# Single and paired swaps in a nanobody against a DUF4258 domain-containing protein

The target was an archaeal DUF4258 domain-containing protein.

Target sequence: MGIYSTKPIQRVSPQEFQDLIKGKNVVISPHAIWHLSNQQRKVFNVEELISMVKRETPRKVYLQENERYAAYYRKSDGYRKLIIEIKDNKTIVVTFVDMSEIPKLNL

Starting nanobody, numbered sequentially along its chain: QVQLVESGGGLAQAGGSLRLSCAASGRTSSVIGMAWFRQPPGKEREFVAAGRVVTGRTYYADSVKGRFTISRDNAKNTVYLQMNSLKPEDTAVYYCAAGLAPTIRRESDANYWGQGTQVTVSS

Backbone model:
Amino acid sequence: MGIYSTKPIQRVSPQEFQDLIKGKNVVISPHAIWHLSNQQRKVFNVEELISMVKRETPRKVYLQENERYAAYYRKSDGYRKLIIEIKDNKTIVVTFVDMSEIPKLNL
Amino acid sequence: QVQLVESGGGLAQAGGSLRLSCAASGRTSSVIGMAWFRQPPGKEREFVAAGRVVTGRTYYADSVKGRFTISRDNAKNTVYLQMNSLKPEDTAVYYCAAGLAPTIRRESDANYWGQGTQVTVSS
């Protein structure tokens, strides 16, 4: 098993994931913002991202080999995949990417 | 929800051994980290040991390192604490903790707690 592998290895119940994190502090890693284009930065809203994590139930959640979570949230036009680390009593959004579909996985 | 049930507590002599078990049941897909804490008489609950389901990595409080061993049976969603070379200072209620955090080292890292099992070590 490799260090820092992003391979999804286990399904996690989206409702239980949400129930267990919604009362926790949510932090957006500077890394999550670092690679946004200038145009993306102009429309990016950190509070909307935090609200998504706190209030919305993701459609799919997977545990990755690196022990981070891949959580897919519905958007009006596709999905937002968040990579989430849970440590030190925080829910940390490590990065995110928008996509049209959730990958089909045999888990 | 997840239920955690500890067993294996009791009375031991100094220098003796005990083995605690904690079985997780219910919606265990949210049980990623598992750990042991203890509350000595008249003191705050303190971290003892933690293990992870994916990496198998383990962590111990300095006071138990080398004497206690945490292990996990993945098929049974059960974590164990083998306690060797017991001391009167190990007397405490031992609690199982679990949750989404892969490393549970503080009470606030845990989503679920067991009811606790008493361990008493006589001199």
């Amino acid at each position: 098993m490799g260090i820092y592998s992003t391979k999804p290895i286990q399904r996690v119940s989206p409702q239980e994931f949400q129930d267990l994190i919604k009362g926790k502090n949510v932090v957006i890693s500077p890394h999550a913002i670092w690679h946004l284009s200038n145009q993306q930065r102009k429309v990016f809203n950190v509070e909307e991202l935090i609200s998504m994590v706190k209030r919305e139930t993701p459609r799919k959640v997977y545990l990755q080999e690196n022990e981070r979570y891949a959580a897919y949230y519905r958007k009006s036009d596709g999905y937002r995949k968040l990579i989430i680390e849970i440590k030190d009593n925080k829910t940390i959004v490590v990065t995110f990417v928008d996509m049209s579909e959730i990958p089909k996985l045999n888990l | 929800q997840v239920q955690l049930v500890e067993s294996g507590g009791g009375l031991a002599q100094a220098g003796g051994s005990l083995r605690l078990s904690c079985a997780a049941s219910g919606r265990t897909s949210s049980v990623i980290g598992m750990a042991w804490f203890r509350q000595p008489p008249g003191k705050e609950r303190e971290f003892v040991a933690a293990g992870r389901v994916v990496t198998g990595r383990t962590y111990y409080a300095d006071s138990v390192k080398g004497r206690f061993t945490i292990s996990r049976d993945n098929a049974k969603n059960t974590v164990y604490l083998q306690m060797n070379s017991l001391k009167p200072e190990d007397t405490a209620v031992y609690y199982c903790a679990a949750g989404l955090a892969p490393t549970i080292r503080r009470e606030s890292d845990a989503n679920y707690w067991g009811q606790g099992t008493q361990v008493t070590v006589s001199s």

All structures and binding outcomes here were predicted by computer, not measured.

## Round 1: Thr55→Ile + Leu100→Met

The binder's Thr55, in CDR2, made a backbone hydrogen bond to target Glu67. Its Leu100, in CDR3, lay against target Phe17, Leu20, Tyr69 and Ile86, with a backbone hydrogen bond to Tyr69. With both swapped, predicted affinity was far lower, and the starting design stayed. No reliable complex emerged, and neither swap could be blamed individually.

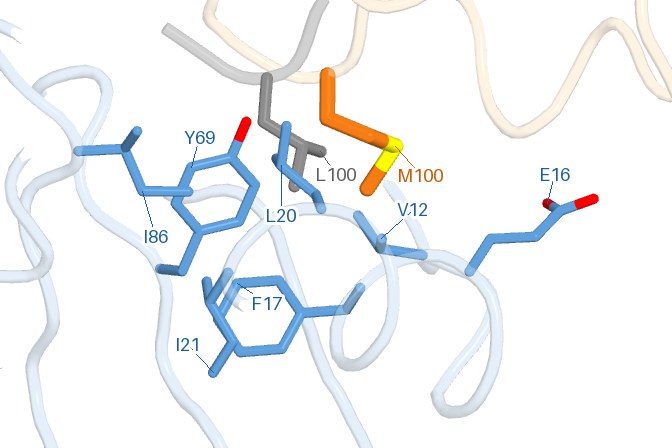
Leu100→Met near target Phe17, Leu20, Tyr69 and Ile86, with the old side chain gray, the new one orange and target residues blue. Here and below, any dashes link polar atoms that lie close in one sampled model; the description keeps to bonds found in a majority of the models.

## Round 2: Asp109→Thr

Asp109, in CDR3, hydrogen-bonded to the backbone of target Asn89. Threonine was predicted to weaken binding greatly and was dropped. The binder could not be placed with confidence, perhaps because a neutral hydroxyl could not anchor the loop as the carboxylate had.

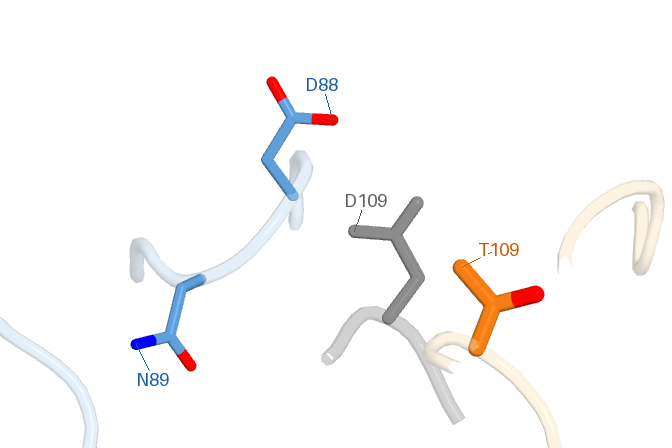
Asp109→Thr beside target Asp88 and Asn89.

## Round 3: Arg27→Lys + Asp109→Thr

Arg27, in CDR1, rested against target Glu16 and formed a salt bridge with it, while binder Asp109 bonded to the backbone of target Asn89. The pair was expected to hurt badly and was not kept. The binding mode was uncertain. Since Asp109→Thr had done similar damage alone, little could be learned about lysine.

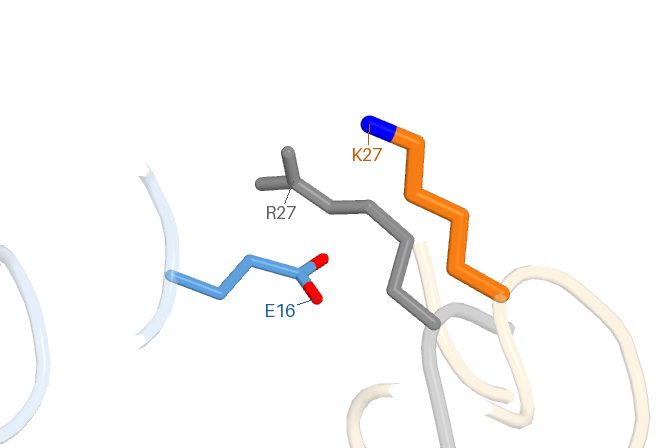
Arg27→Lys beside target Glu16.

## Round 4: Leu100→Ile

The binder's Leu100 occupied the hydrophobic patch formed by target Phe17, Leu20, Tyr69 and Ile86. Its isomer was predicted to strengthen binding greatly, giving a new best design so far.

Ile100 kept target Phe17, Leu20 and Tyr69, including the backbone bond, and exchanged Ile86 for Val12 and Glu16. Binder Ile32, Ala101 and Arg106 gained contacts with target Gln10, Leu20 and Asn89, respectively. Meanwhile, Arg27 lost its hold on target Glu16, and Arg52 stopped packing against target Glu67. Isoleucine branches closer to the backbone than leucine, which may have seated CDR3 more snugly on the patch.

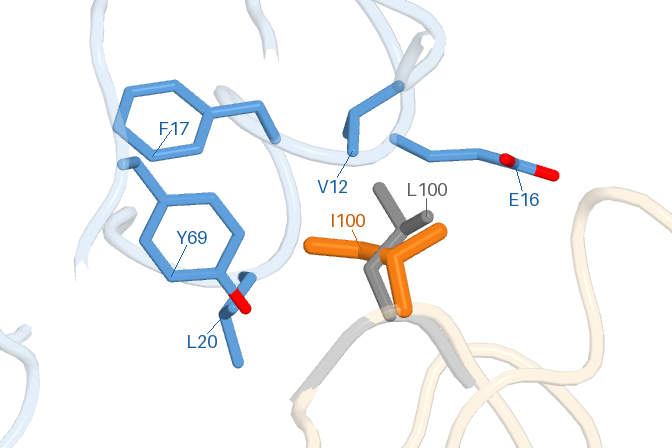
Leu100→Ile among target Val12, Glu16, Phe17, Leu20 and Tyr69.

## Round 5: Ile100→Trp

The binder's Ile100 touched target Val12, Glu16, Phe17, Leu20 and Tyr69. Predicted affinity was much lower with tryptophan, so isoleucine remained. No dependable pose was found; the double ring, though hydrophobic, was probably too bulky for the space.

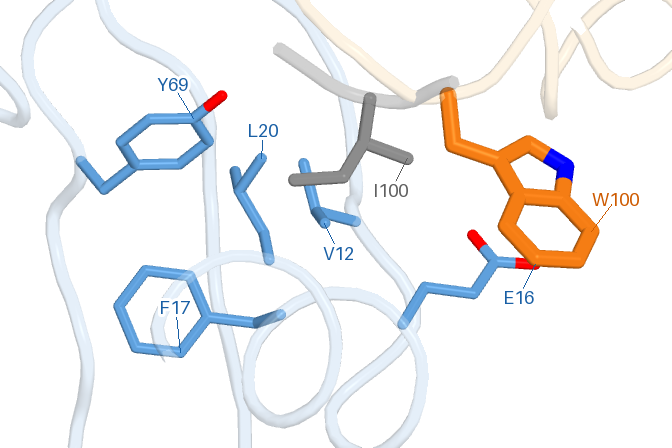
Ile100→Trp among target Val12, Glu16, Phe17, Leu20 and Tyr69.

## Round 6: Val31→Leu

Val31, in CDR1, had no consistent contact with the target. Leucine left predicted affinity about the same and was not adopted. It only grazed target Gln10, presumably burying too little surface to matter.

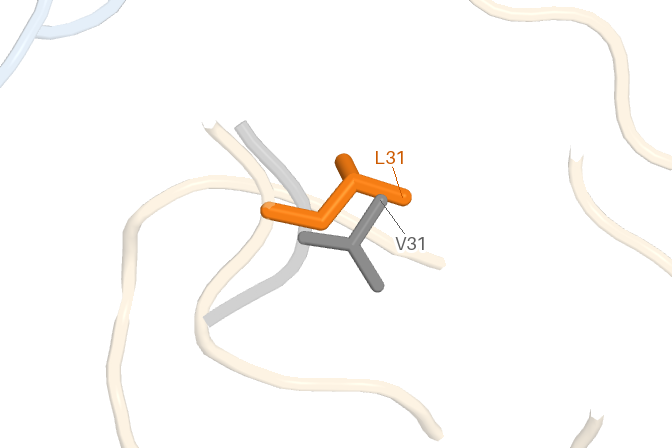
Val31→Leu, with no target residue close enough to draw.

## Round 7: Ser108→Glu

Ser108, in CDR3, hydrogen-bonded to target Lys24 and Asn89 and also made a backbone bond to Lys24. The swap was expected to hurt considerably, and serine stayed. Only the backbone bond survived. Glutamate's charge might have suited the lysine, but its side chain was probably too long for these close polar partners.

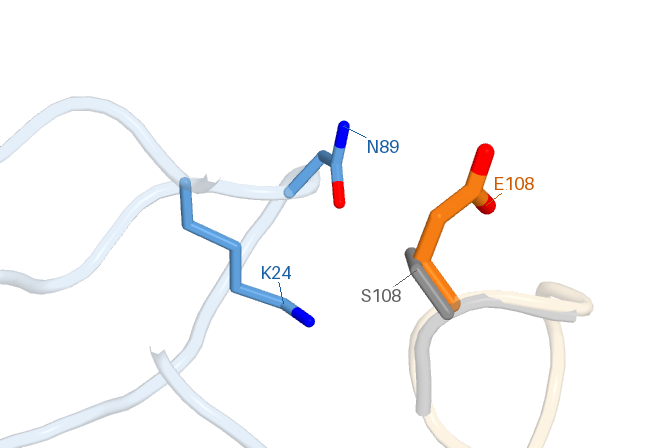
Ser108→Glu beside target Lys24 and Asn89.

## Round 8: Arg57→Lys

Arg57, in CDR2, made no lasting contact with the target. Predicted binding was essentially unchanged with lysine, and the swap was set aside. Lysine found no steady partner either, consistent with a charge-preserving change away from the contact surface.

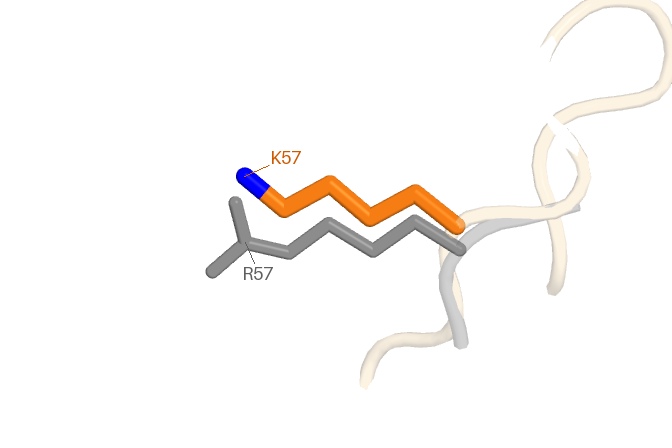
Arg57→Lys, with no target residue close enough to draw.

## Round 9: Ser30→Thr + Ala101→Tyr

Ser30, in CDR1, hydrogen-bonded to target Glu16, and Ala101, in CDR3, sat against target Leu20. Together the swaps were predicted to weaken binding severely, and both were discarded. The complex could not be modelled reliably. Tyrosine may have crowded the hydrophobic patch, but its effect could not be separated from threonine's.

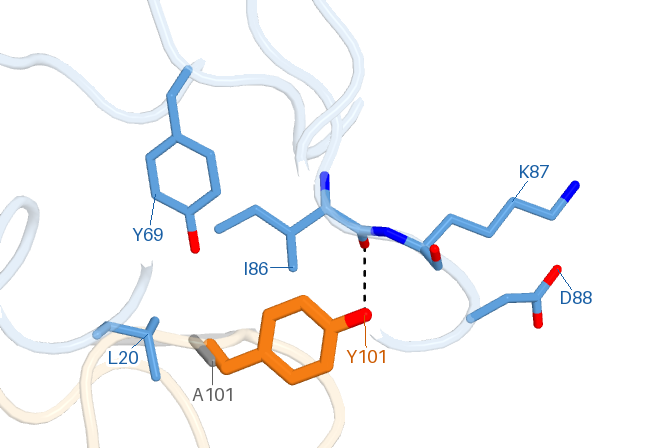
Ala101→Tyr near target Leu20, Tyr69 and Ile86.

## Round 10: Arg52→Tyr

Arg52, in CDR2, formed a salt bridge with target Glu67. Tyrosine was expected neither to help nor to hurt, so arginine was retained. The ring lay against Glu67 and binder Arg57 took over the salt bridge, which may have compensated for the lost charge. Binder Val54 lost its contacts with target Tyr4 and Glu67.

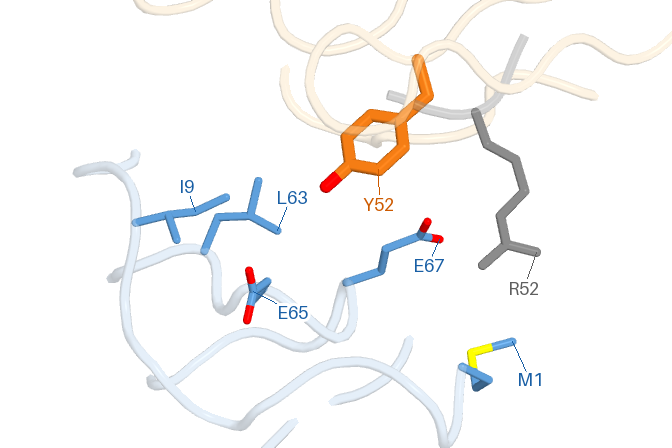
Arg52→Tyr near target Ile9, Leu63, Glu65 and Glu67.

## Round 11: Ile100→Asn

The binder's Ile100 nestled among target Val12, Glu16, Phe17, Leu20 and Tyr69. Asparagine gave a far lower predicted affinity and was rejected. No trustworthy pose remained. Because the two residues are similar in size, the likely cost was burying a polar amide on a mostly nonpolar surface.

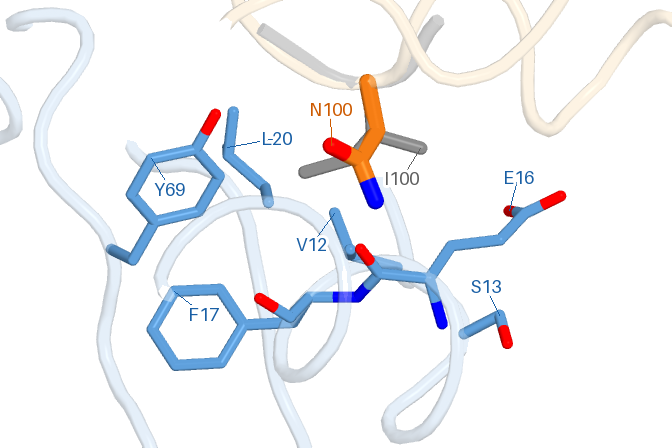
Ile100→Asn among target Val12, Phe17, Leu20 and Tyr69.

## Round 12: Val54→Arg

Val54, in CDR2, touched target Tyr4 and Glu67 and made a backbone hydrogen bond to the latter. Predicted affinity was higher with arginine, which joined Ile100 in the best design so far.

Arg54 lay against target Ile9 instead. Binder Arg52 regained its packing against target Glu67, while Thr55 parted from target Tyr4. The longer side chain may have reached the target strand more comfortably, and its charge may have suited the nearby glutamates, although it formed no salt bridge.

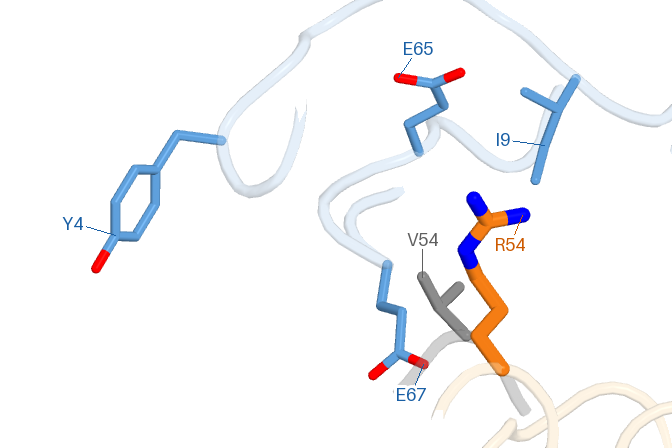
Val54→Arg near target Tyr4, Ile9, Glu65 and Glu67.

## Round 13: Arg57→Lys + Ile100→Val

The binder's Arg57 still lacked a steady partner, whereas its Ile100 contacted target Val12, Glu16, Phe17, Leu20 and Tyr69. This pair was predicted to strengthen binding, and both swaps were carried forward.

Val100 kept target Val12, Glu16, Leu20 and the backbone bond to Tyr69, but no longer packed against either aromatic residue. Binder Arg54 moved from target Ile9 to Gln10, and Asn111 settled against target Glu16. A smaller branched residue may have let the surrounding loops sit closer, though this round alone could not divide the credit.

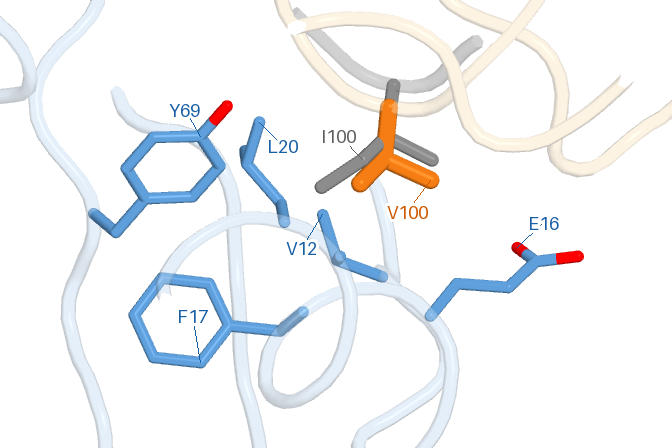
Ile100→Val among target Val12, Glu16, Phe17, Leu20 and Tyr69.

## Round 14: Pro102→Arg

Pro102, in CDR3, rested on target Glu67. Arginine was expected to hurt greatly despite its complementary charge, so proline stayed. The binder had no convincing placement, possibly because the loop needed proline's compact, rigid ring.

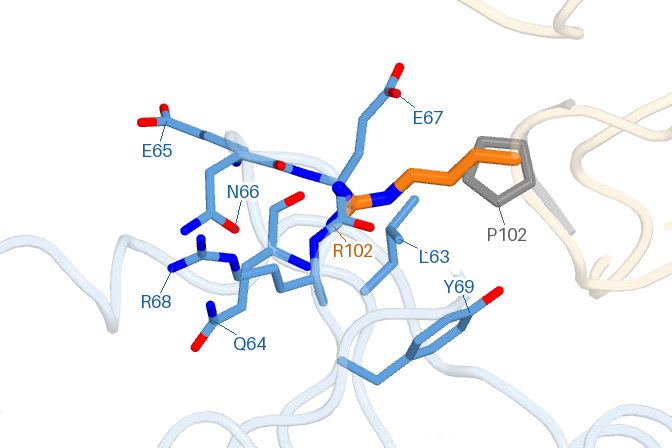
Pro102→Arg near target Leu63, Glu65, Glu67 and Tyr69.

## Round 15: Ala101→Gly + Arg106→Ser

In CDR3, Ala101 contacted target Leu20 and Arg106 contacted target Asn89. Shortening both left predicted affinity much lower, and neither swap was kept.

Gly101 merely brushed target Leu20 and Tyr69, and Ser106 scarcely reached target Asn89. Binder Arg27 recovered its salt bridge to target Glu16, but Asn111 lost its packing there, and Arg54 slid from target Gln10 back to Ile9. Thinner CDR3 packing was a plausible cause, through either swap or both.

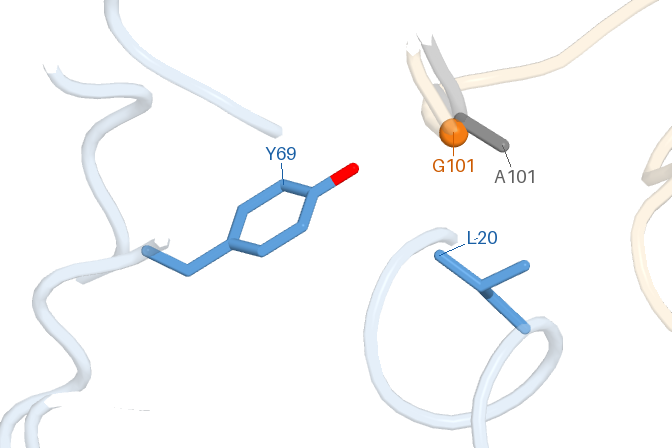
Ala101→Gly beside target Leu20 and Tyr69.

## Round 16: Pro102→Gly

Glycine replaced the binder proline that lay against target Glu67. The swap was predicted to weaken binding sharply and was dropped. Again no reliable complex formed. Glycine could hardly have caused crowding, which pointed to lost rigidity or lost packing.

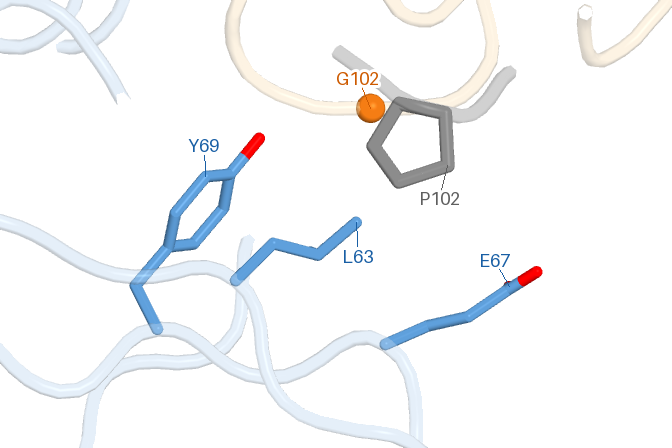
Pro102→Gly near target Leu63, Glu67 and Tyr69.

## Round 17: Ser29→His + Ser108→Asp

Ser29, in CDR1, made a backbone hydrogen bond to target Gln10, and binder Ser108 bonded to target Lys24 and Asn89. Predicted affinity hardly moved, and both serines remained.

His29 only skimmed target Gln10. Asp108 lost serine's side-chain hydrogen bonds, but kept the backbone bond and added a salt bridge to target Lys24. The shorter acid seemed to fit where glutamate had not, although the two swaps could have offset each other.

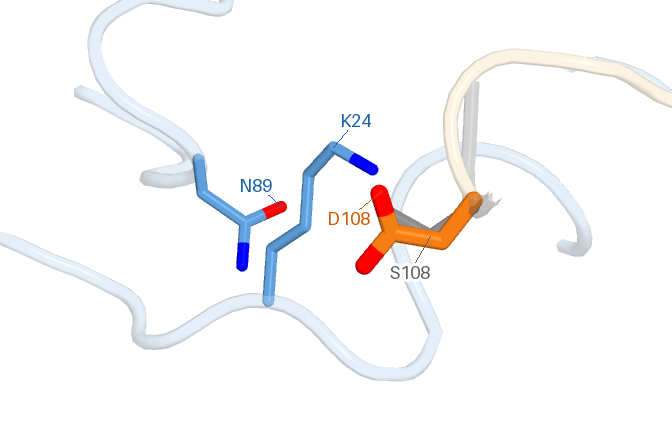
Ser108→Asp beside target Lys24 and Asn89.

## Round 18: Pro102→Lys

The binder's Pro102, in contact with target Glu67, was swapped for lysine. Predicted affinity was lower, and the best design so far stood.

Lys102 packed against target Glu67, hydrogen-bonded to its backbone and made a backbone bond to target Tyr69. However, binder Ser108 lost its backbone bond to target Lys24, and Arg54 shifted from target Gln10 to Ile9. The local gains apparently did not make up for proline's shaping of the loop.

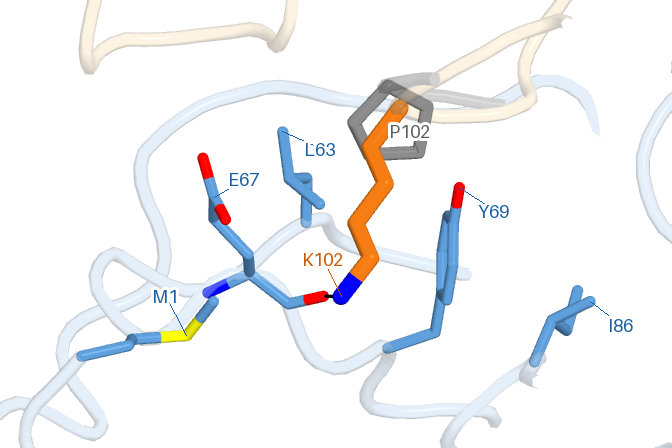
Pro102→Lys near target Leu63, Glu67 and Tyr69.

## Round 19: Val100→Ile

The binder's Val100 touched target Val12, Glu16 and Leu20, with a backbone bond to Tyr69. Restoring isoleucine was expected to hurt, so valine stayed. Ile100 regained packing against target Phe17 and Tyr69, so the contacts did not explain the decline. With binder Lys57 held constant, this comparison supported valine as the source of the gain in round 13.

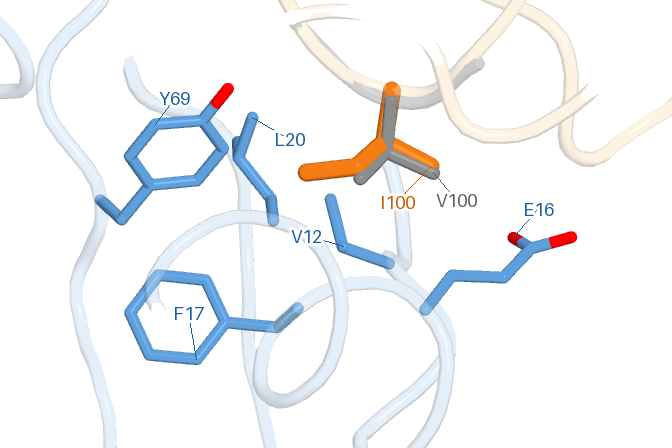
Val100→Ile among target Val12, Glu16, Phe17, Leu20 and Tyr69.

## Val54→Arg + Arg57→Lys + Leu100→Val

The best design overall came from round 13. Its interface was modelled confidently, and its predicted affinity was far higher than that of the starting nanobody.

Final sequence: QVQLVESGGGLAQAGGSLRLSCAASGRTSSVIGMAWFRQPPGKEREFVAAGRVRTGKTYYADSVKGRFTISRDNAKNTVYLQMNSLKPEDTAVYYCAAGVAPTIRRESDANYWGQGTQVTVSS

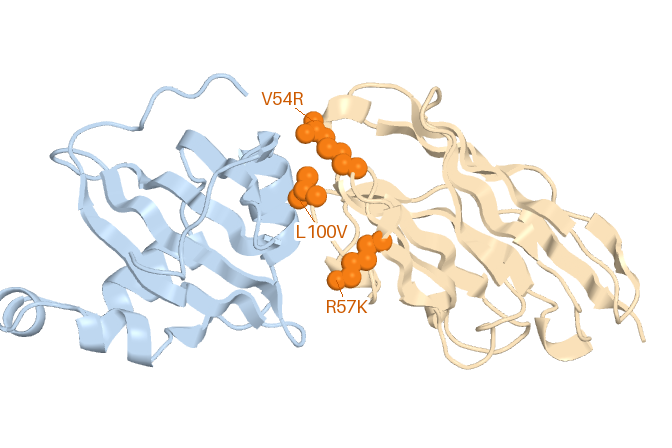
The final complex, with the target pale blue, the binder pale orange and its changed side chains, Arg54, Lys57 and Val100, as orange spheres.

The predictions favored a compact, branched hydrophobic residue at binder position 100, facing target Val12, Glu16 and Leu20 and bonded through the backbone to Tyr69. Valine outperformed isoleucine, which outperformed leucine. Beside it, they favored Pro102 against target Glu67. Keeping Ala101 against target Leu20 and Arg106 against target Asn89 also appeared useful, though both were changed only in pairs.

Around this core, the predictions favored short polar residues near target Lys24 and Asn89: aspartate at 109, and serine or possibly aspartate at 108. In CDR2, arginine was preferred to valine at 54, beside target Ile9 and Gln10, while position 52 accepted arginine or tyrosine against target Glu67. Binder Ser30, Asn111 and Tyr112 hydrogen-bonded to target Glu16 but were never tested individually, and conservative swaps at 31 and 57 mattered little. The changes to avoid, by these predictions, were a bulky or polar residue at 100, replacement of Pro102, a long acid at 108 and loss of the carboxylate at 109.